Engineer: The target is a thioesterase domain-containing protein from the mimosoid clade.

Target sequence: MEESKAQERVEQWIRRSSKGEIGHEAEVEATKDLRLLKIHKGFVLCDFLIHYGVSDESGKRHEGAMATLLDIIGSLTAFSFTAHEQTTVSLSVSCYSKPNLQEVVEIEGKAMAEQGRMTSVRVEVRTKHDRQIVALGIMWMAHAPPKNAAPQINKSISPKL

Starting minibinder: FLNDLKPSEIDEPLRIHIDYIDDDDGEPKTVDEAIPIPKDPALALRLLQEADEELKKRFPGFVEFVLMLIEKLLPPEVAKEFRRRRQ

The two are predicted to dock like this:
């Protein structure tokens, strides 16, 4: 998959998702102010501006938004590695800190292993200015789900990257 | 809702583990769940709708995230119907 084509497709997906035109409703706020910096096979790097829509004075909405960001980047990373749409079947997240409003974080996804139709992805979130760890996700993604579990279909980002 | 399912009616569960610091009391907390996804679409829709209030109680900061993960495991026509019924 050519990197320039993958970059264009991902940037379009982010833009349309942030407007609520495609993807899941939970992804709208998480894709606003999300910017793709680099993509190649098994690797995705983004930055994200912590905006008011993903903040919560109690902190609860922030954790859900962080988990959503991890899932988005994990899915993009698995796709960059396999060229197939994949869906999360196992997610393990450790949240270490909460960045302040208007802080920028970097989100890095790496494909770690492939076993059968499963891809393991590690997603790491750090503050951009001082590199403090914010969250770590370990995910297993499934390609072409079992007969009894349907795949994610027709994400506009995915048709023949 | 889990007690009503037979083993032959369940596919692999969706596994979620989250470690975080709770803002309300500053203490470490863990969410550790295996969520069964029924093989039959009609059964999946019913059980997910019945579990929605339990998910809100157990995961107040993660409900929409968890529902998103579940919906992505469903066939698109089933996921669309589930979203419609939740409204």
């Amino acid at each position: 998959m050519e990197e320039s084509k993958a970059q264009e497709r991902v940037e379009q997906w982010i833009r349309r998702s942030s407007k609520g035109e495609i993807g899941h409703e939970a992804e709208v706020e998480a894709t606003k102010d999300l910017r793709l910096l680099k993509i190649h096979k098994g690797f995705v790097l983004c930055d994200f501006l912590i905006h008011y829509g993903v903040s919560d004075e109690s902190g609860k909405r922030h954790e859900g938004a962080m988990a959503t960001l991890l899932d988005i980047i994990g899915s993009l990373t698995a796709f960059s590695f396999t060229a197939h749409e994949q869906t999360t079947v196992s997610l393990s997240v450790s949240c270490y800190s909460k960045p302040n409003l208007q802080e920028v974080v970097e989100i890095e996804g790496k494909a770690m292993a492939e076993q059968g139709r499963m891809t393991s992805v590690r997603v790491e979130v750090r503050t951009k200015h001082d590199r403090q760890i914010v969250a770590l996700g370990i995910m297993w993604m499934a390609h072409a789900p079992p007969k009894n579990a349907a795949p994610q279909i027709n994400k506009s980002i995915s048709p023949k990257l | 809702f889990l007690n009503d399912l037979k083993p032959s009616e369940i596919d692999e569960p969706l596994r979620i583990h989250i470690d975080y610091i709770d803002d309300d009391d500053g203490e470490p907390k863990t969410v550790d769940e295996a969520i069964p996804i029924p093989k039959d679409p009609a059964l999946a829709l019913r059980l997910l709708q019945e579990a929605d209030e339990e998910l809100k109680k157990r995961f107040p900061g993660f409900v929409e995230f968890v529902l998103m993960l579940i919906e992505k495991l469903l066939p698109p026509e089933v996921a669309k119907e589930f979203r419609r019924r939740r409204q």

Analyst: All structures and binding effects here are model predictions, not experimental findings.

Engineer: With the starting design as the template, what do I18P, M68Q and L73K do together?

Analyst: That mutant is far inferior by the score, and has no reliable placement on the target. In the template, Ile18 in the binder's first strand rests on target Val93. On its second helix, Met68 lies against target His24, Glu27, Thr68 and Asp71, while Leu73 grazes Thr87, Thr88 and Val89. Proline could distort the strand, and the other substitutions make hydrophobic positions polar, but their effects cannot be separated.

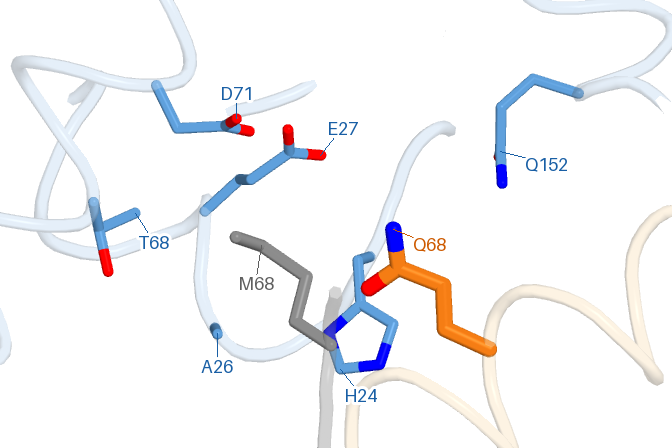
M68Q laid onto the template's pose near target His24, Glu27, Thr68 and Asp71, with the old side chain gray, the new one orange and target residues blue. Dashes in these pictures mark polar contacts in a single prediction; some don't hold up in repeat predictions, and the text doesn't count them.

Engineer: What about K72H alone?

Analyst: It is expected to be a much weaker binder. Lys72, on the binder's second helix, forms salt bridges with target Glu27 and Asp71. Histidine only rests against Glu27, and the pose moves. Being shorter and mostly uncharged, it is probably a poor partner for these two acids.

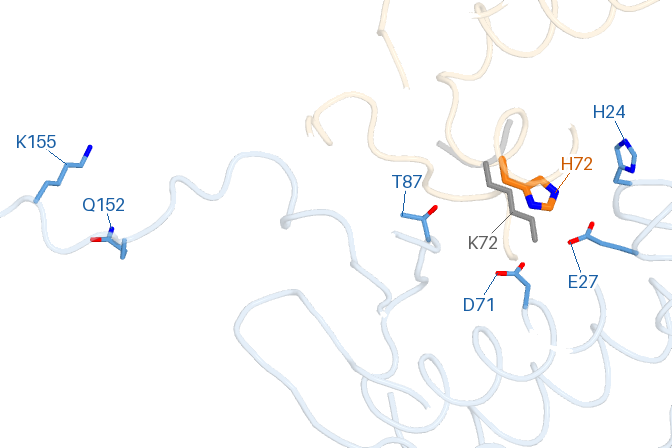
K72H with target His24, Glu27, Asp71 and Thr87.

Engineer: How does F62S fare?

Analyst: By the score, it is inferior. The binder's loop residue Phe62 covers target Glu63 and Gly64, whereas serine only brushes Lys60 and Gly64. The binder repositions, and its Asp24 loses a salt bridge to target Lys60. A broad ring likely fills the space over the glycine better than a small hydroxyl side chain can.

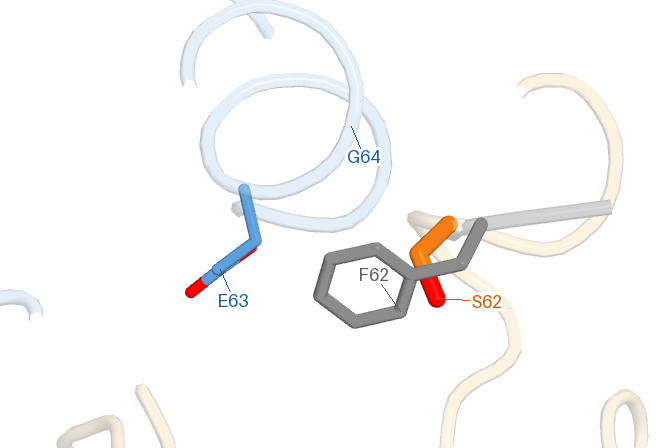
F62S beside target Glu63 and Gly64.

Engineer: And I21N, F65W and E71T together?

Analyst: The prediction is a far weaker binder, with no dependable pose. The template's strand residue Ile21 skims target Glu63 and Lys98. On the binder's helix, Phe65 nestles against target Ala67, Thr68 and Leu91, and Glu71 hydrogen-bonds to target His24. Tryptophan may be too bulky or threonine too short, though no one substitution is isolated.

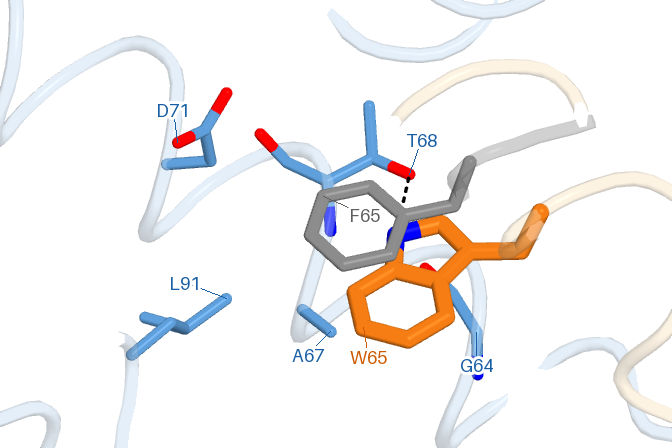
F65W among target Gly64, Ala67, Thr68, Asp71 and Leu91.

Engineer: What happens with D19P?

Analyst: It is far inferior by the score, and the model cannot place it with confidence. The binder's Asp19 makes backbone hydrogen bonds with target Val93 and Cys95, pairing strand with strand. Proline has no amide hydrogen to donate and restricts the backbone, so it probably breaks that pairing.

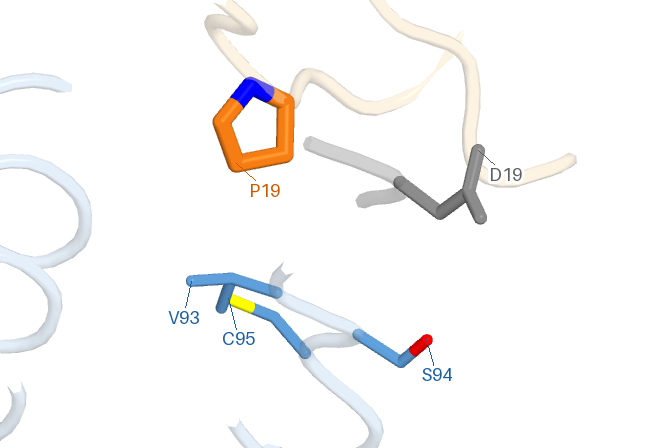
D19P laid onto the template's pose beside target Val93, Ser94 and Cys95.

Engineer: What does L74R do?

Analyst: This mutant is expected to bind much more weakly, and its pose is uncertain. Leu74, in a binder loop, has no lasting contact with the target, so contacts do not explain the result. A charge there might disturb the binder's own hydrophobic packing.

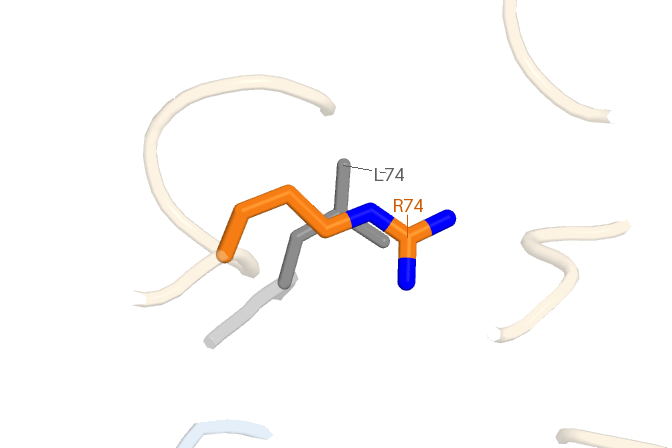
L74R, with no target residue close enough to draw.

Engineer: How about K39Y, F65L and E71K?

Analyst: The score rates the combination far inferior. Binder position 39, in a loop, stays clear of the target with either residue. Leu65 keeps target Ala67 and Leu91 but loses Thr68, and Lys71 merely grazes target His24, where glutamate made a hydrogen bond. The pose also changes, and either lost interaction could contribute.

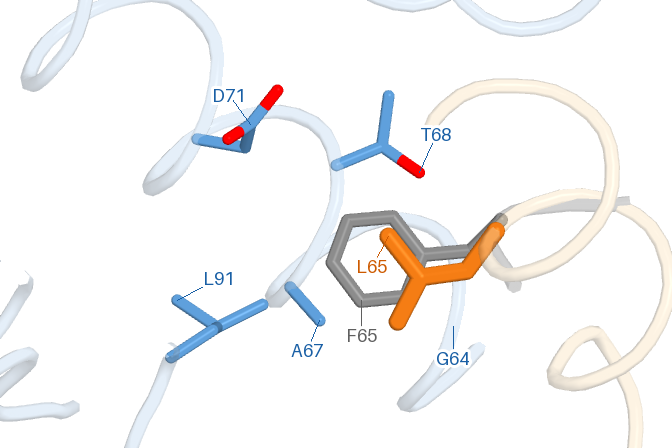
F65L with target Gly64, Ala67, Thr68, Asp71 and Leu91.

Engineer: What comes of R15Y, Y20L and D24F?

Analyst: Together they give a weaker predicted binder. In the binder's strand, Tyr15 keeps arginine's backbone bonds to target Val89 and Leu91 and its contact with Ser90, while Leu20 keeps target Cys95 and adds Glu63. In the loop, Phe24 gives up aspartate's salt bridge to target Lys60. As the pose adjusts, binder Ile21 gains a backbone bond to target Cys95, but binder Asp23 loses its salt bridge to target Lys98. The lost charge pairs may outweigh the gains.

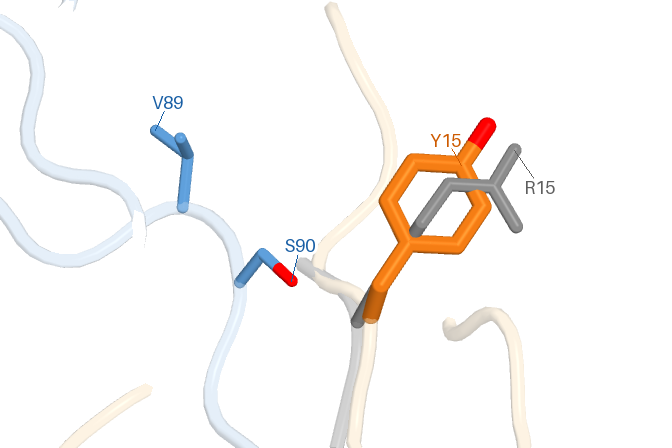
R15Y next to target Val89 and Ser90.

Engineer: And L69I?

Analyst: It is far inferior by the score. Leu69, on the binder's second helix, sits against target Thr88, whereas isoleucine meets Asp71 instead, in an altered pose. The two are equal in size, so shape is the likely cause: isoleucine branches next to the backbone, which changes its reach and suits a helix less well.

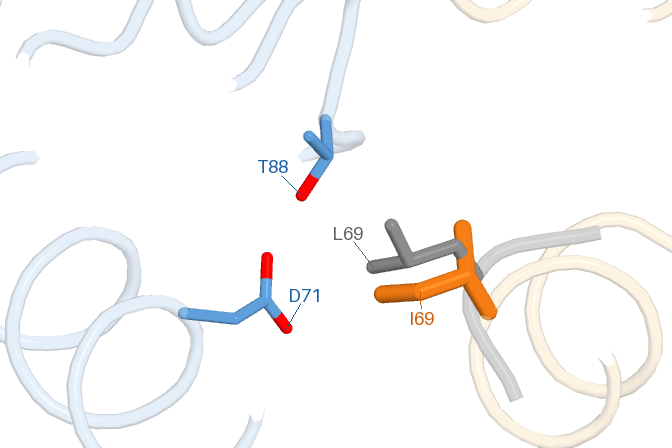
L69I near target Asp71 and Thr88.

Engineer: What do E12I, A34V and L43K give?

Analyst: A much stronger binder is expected, and this mutant becomes the template, with all three substitutions. The binder's loop residue Glu12 had no stable target contact, but Ile12 settles on target Val89, a natural hydrophobic partner. Position 34 in the binder's second strand and position 43 in its first helix stay off the target. With the pose shifted, binder Ile18 gains target Leu91 and binder His17 leaves target Ser92. The added hydrophobic contact may help, but no substitution can be credited alone.

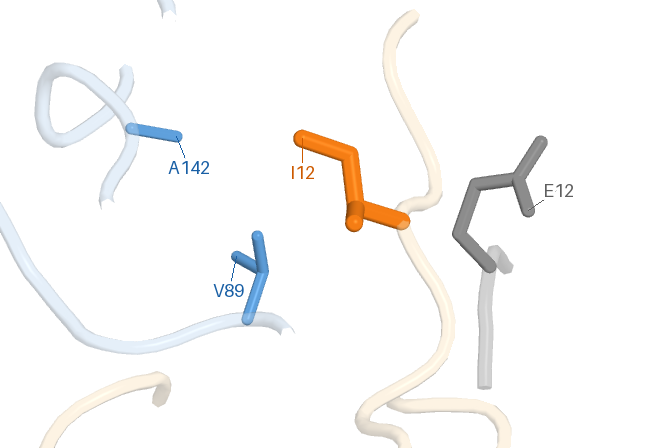
E12I with target Val89 and Ala142.

Engineer: On that template, what about L2N, I18V and F65H?

Analyst: The result is far inferior by the score. Binder loop position 2 makes no lasting contact either way. Val18 hardly reaches target Val93, where isoleucine covered both Val93 and Leu91. His65 keeps target Thr68 and hydrogen-bonds to Asp71, but abandons Ala67 and Leu91. The binder moves and picks up some contacts, yet its Lys72 loses both salt bridges. The new hydrogen bond seems poor compensation for these combined losses.

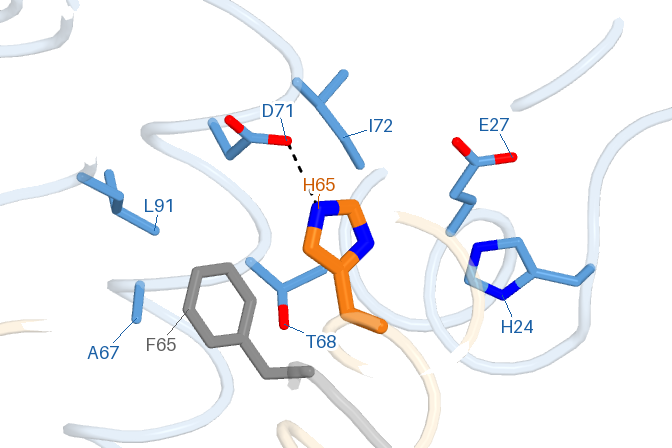
F65H among target Ala67, Thr68, Asp71 and Leu91.

Engineer: How do P7D, F62A and M68Y fare?

Analyst: They are predicted to make a far weaker binder, one with no trustworthy pose. The template's Pro7 is in a loop, off the target. Alanine removes the ring that covered target Glu63 and Gly64, echoing F62S, while tyrosine puts a rigid ring where flexible Met68 fitted against target His24, Glu27 and Thr68. Either could be responsible.

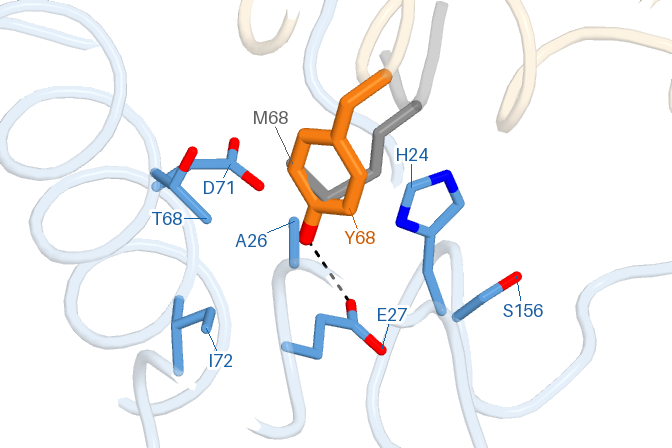
M68Y near target His24, Glu27, Thr68 and Asp71.

Engineer: And L2S, F65L and L69V?

Analyst: By the score, this mutant is far inferior. Binder Ser2 stays away from the target, Leu65 retains target Ala67, Thr68 and Leu91, and Val69 retains target Thr88. Only binder Ile18's contact with target Leu91 disappears, which hardly explains so large a drop. Smaller side chains may fit the same partners more loosely, and valine shares the branching seen in L69I.

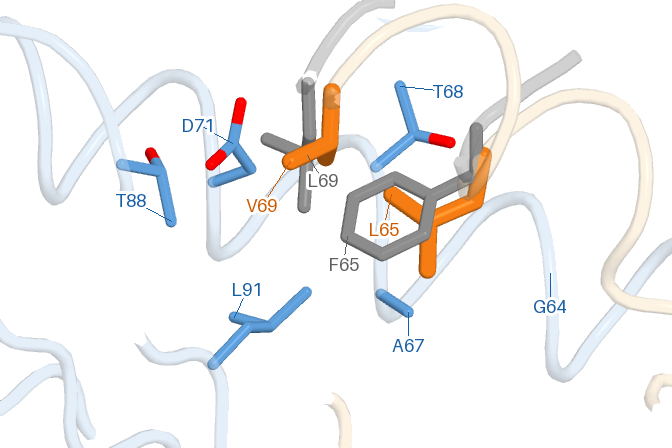
F65L and L69V with target Ala67, Thr68, Thr88 and Leu91.

Engineer: What does K57R do?

Analyst: It is expected to be a weaker binder. Position 57, on the binder's first helix, has no persistent target contact as lysine or arginine. The pose shifts and binder His17 regains target Ser92, but the contacts offer no clear cause.

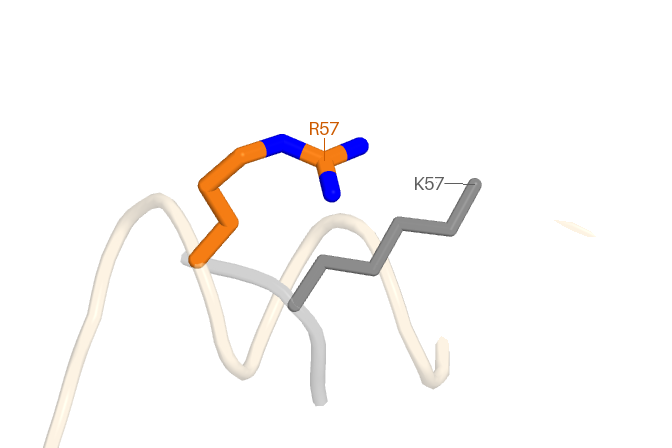
K57R, with no target residue within drawing range.

Engineer: What about F59Y?

Analyst: It is superior by the score and becomes the template. Neither phenylalanine nor tyrosine at this binder loop position holds a contact with the target. The pose changes, so the added hydroxyl may act through the loop's shape, but the contacts do not settle it.

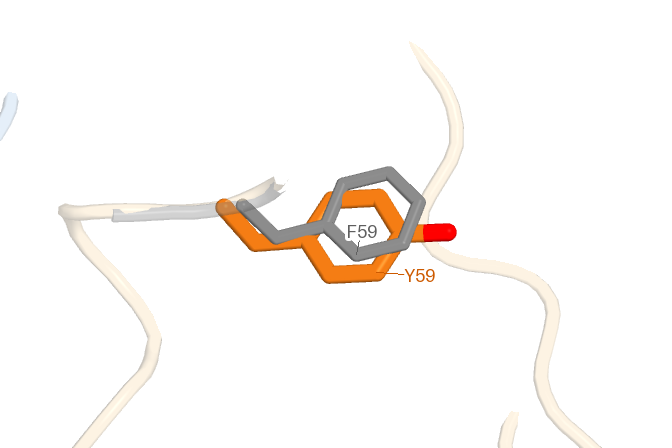
F59Y, with no target residue near enough to show.

Engineer: Which design is best overall?

Analyst: The one carrying E12I, A34V, L43K and F59Y. It is far superior to the start by the score, and its interface is predicted with confidence, although Ile12's contact with target Val89 is no longer evident.

Final sequence: FLNDLKPSEIDIPLRIHIDYIDDDDGEPKTVDEVIPIPKDPAKALRLLQEADEELKKRYPGFVEFVLMLIEKLLPPEVAKEFRRRRQ

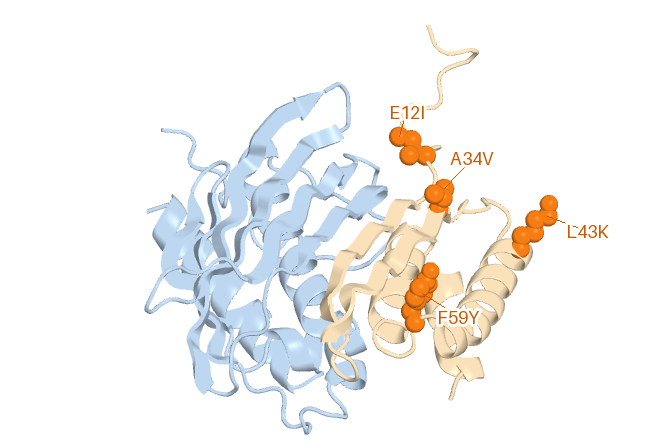
The final complex, with the target pale blue, the binder pale orange and side chains that differ from the start as orange spheres.

Engineer: What does this target want from a binder?

Analyst: The predictions favor a strand that pairs with target Val89, Leu91, Val93 and Cys95 through the backbone of binder residues 15, 17 and 19, with Ile18 covering target Leu91 and Val93. Beside it, they favor a large ring at binder position 62 over target Gly64, leucine at 69 against target Thr88, and lysine at 72 for target Glu27 and Asp71.

Less certainly, since the evidence comes from combined substitutions, they favor keeping binder Phe65 on target Ala67, Thr68 and Leu91, binder Met68 and Glu71 by target His24, and binder Asp23 paired with target Lys98. Away from the target, they prefer the binder's Tyr59, Lys57 and Leu74.

They argue against proline in the pairing strand, a small residue at 62, branching next to the backbone at 69, and any loss of the positive charge at 72.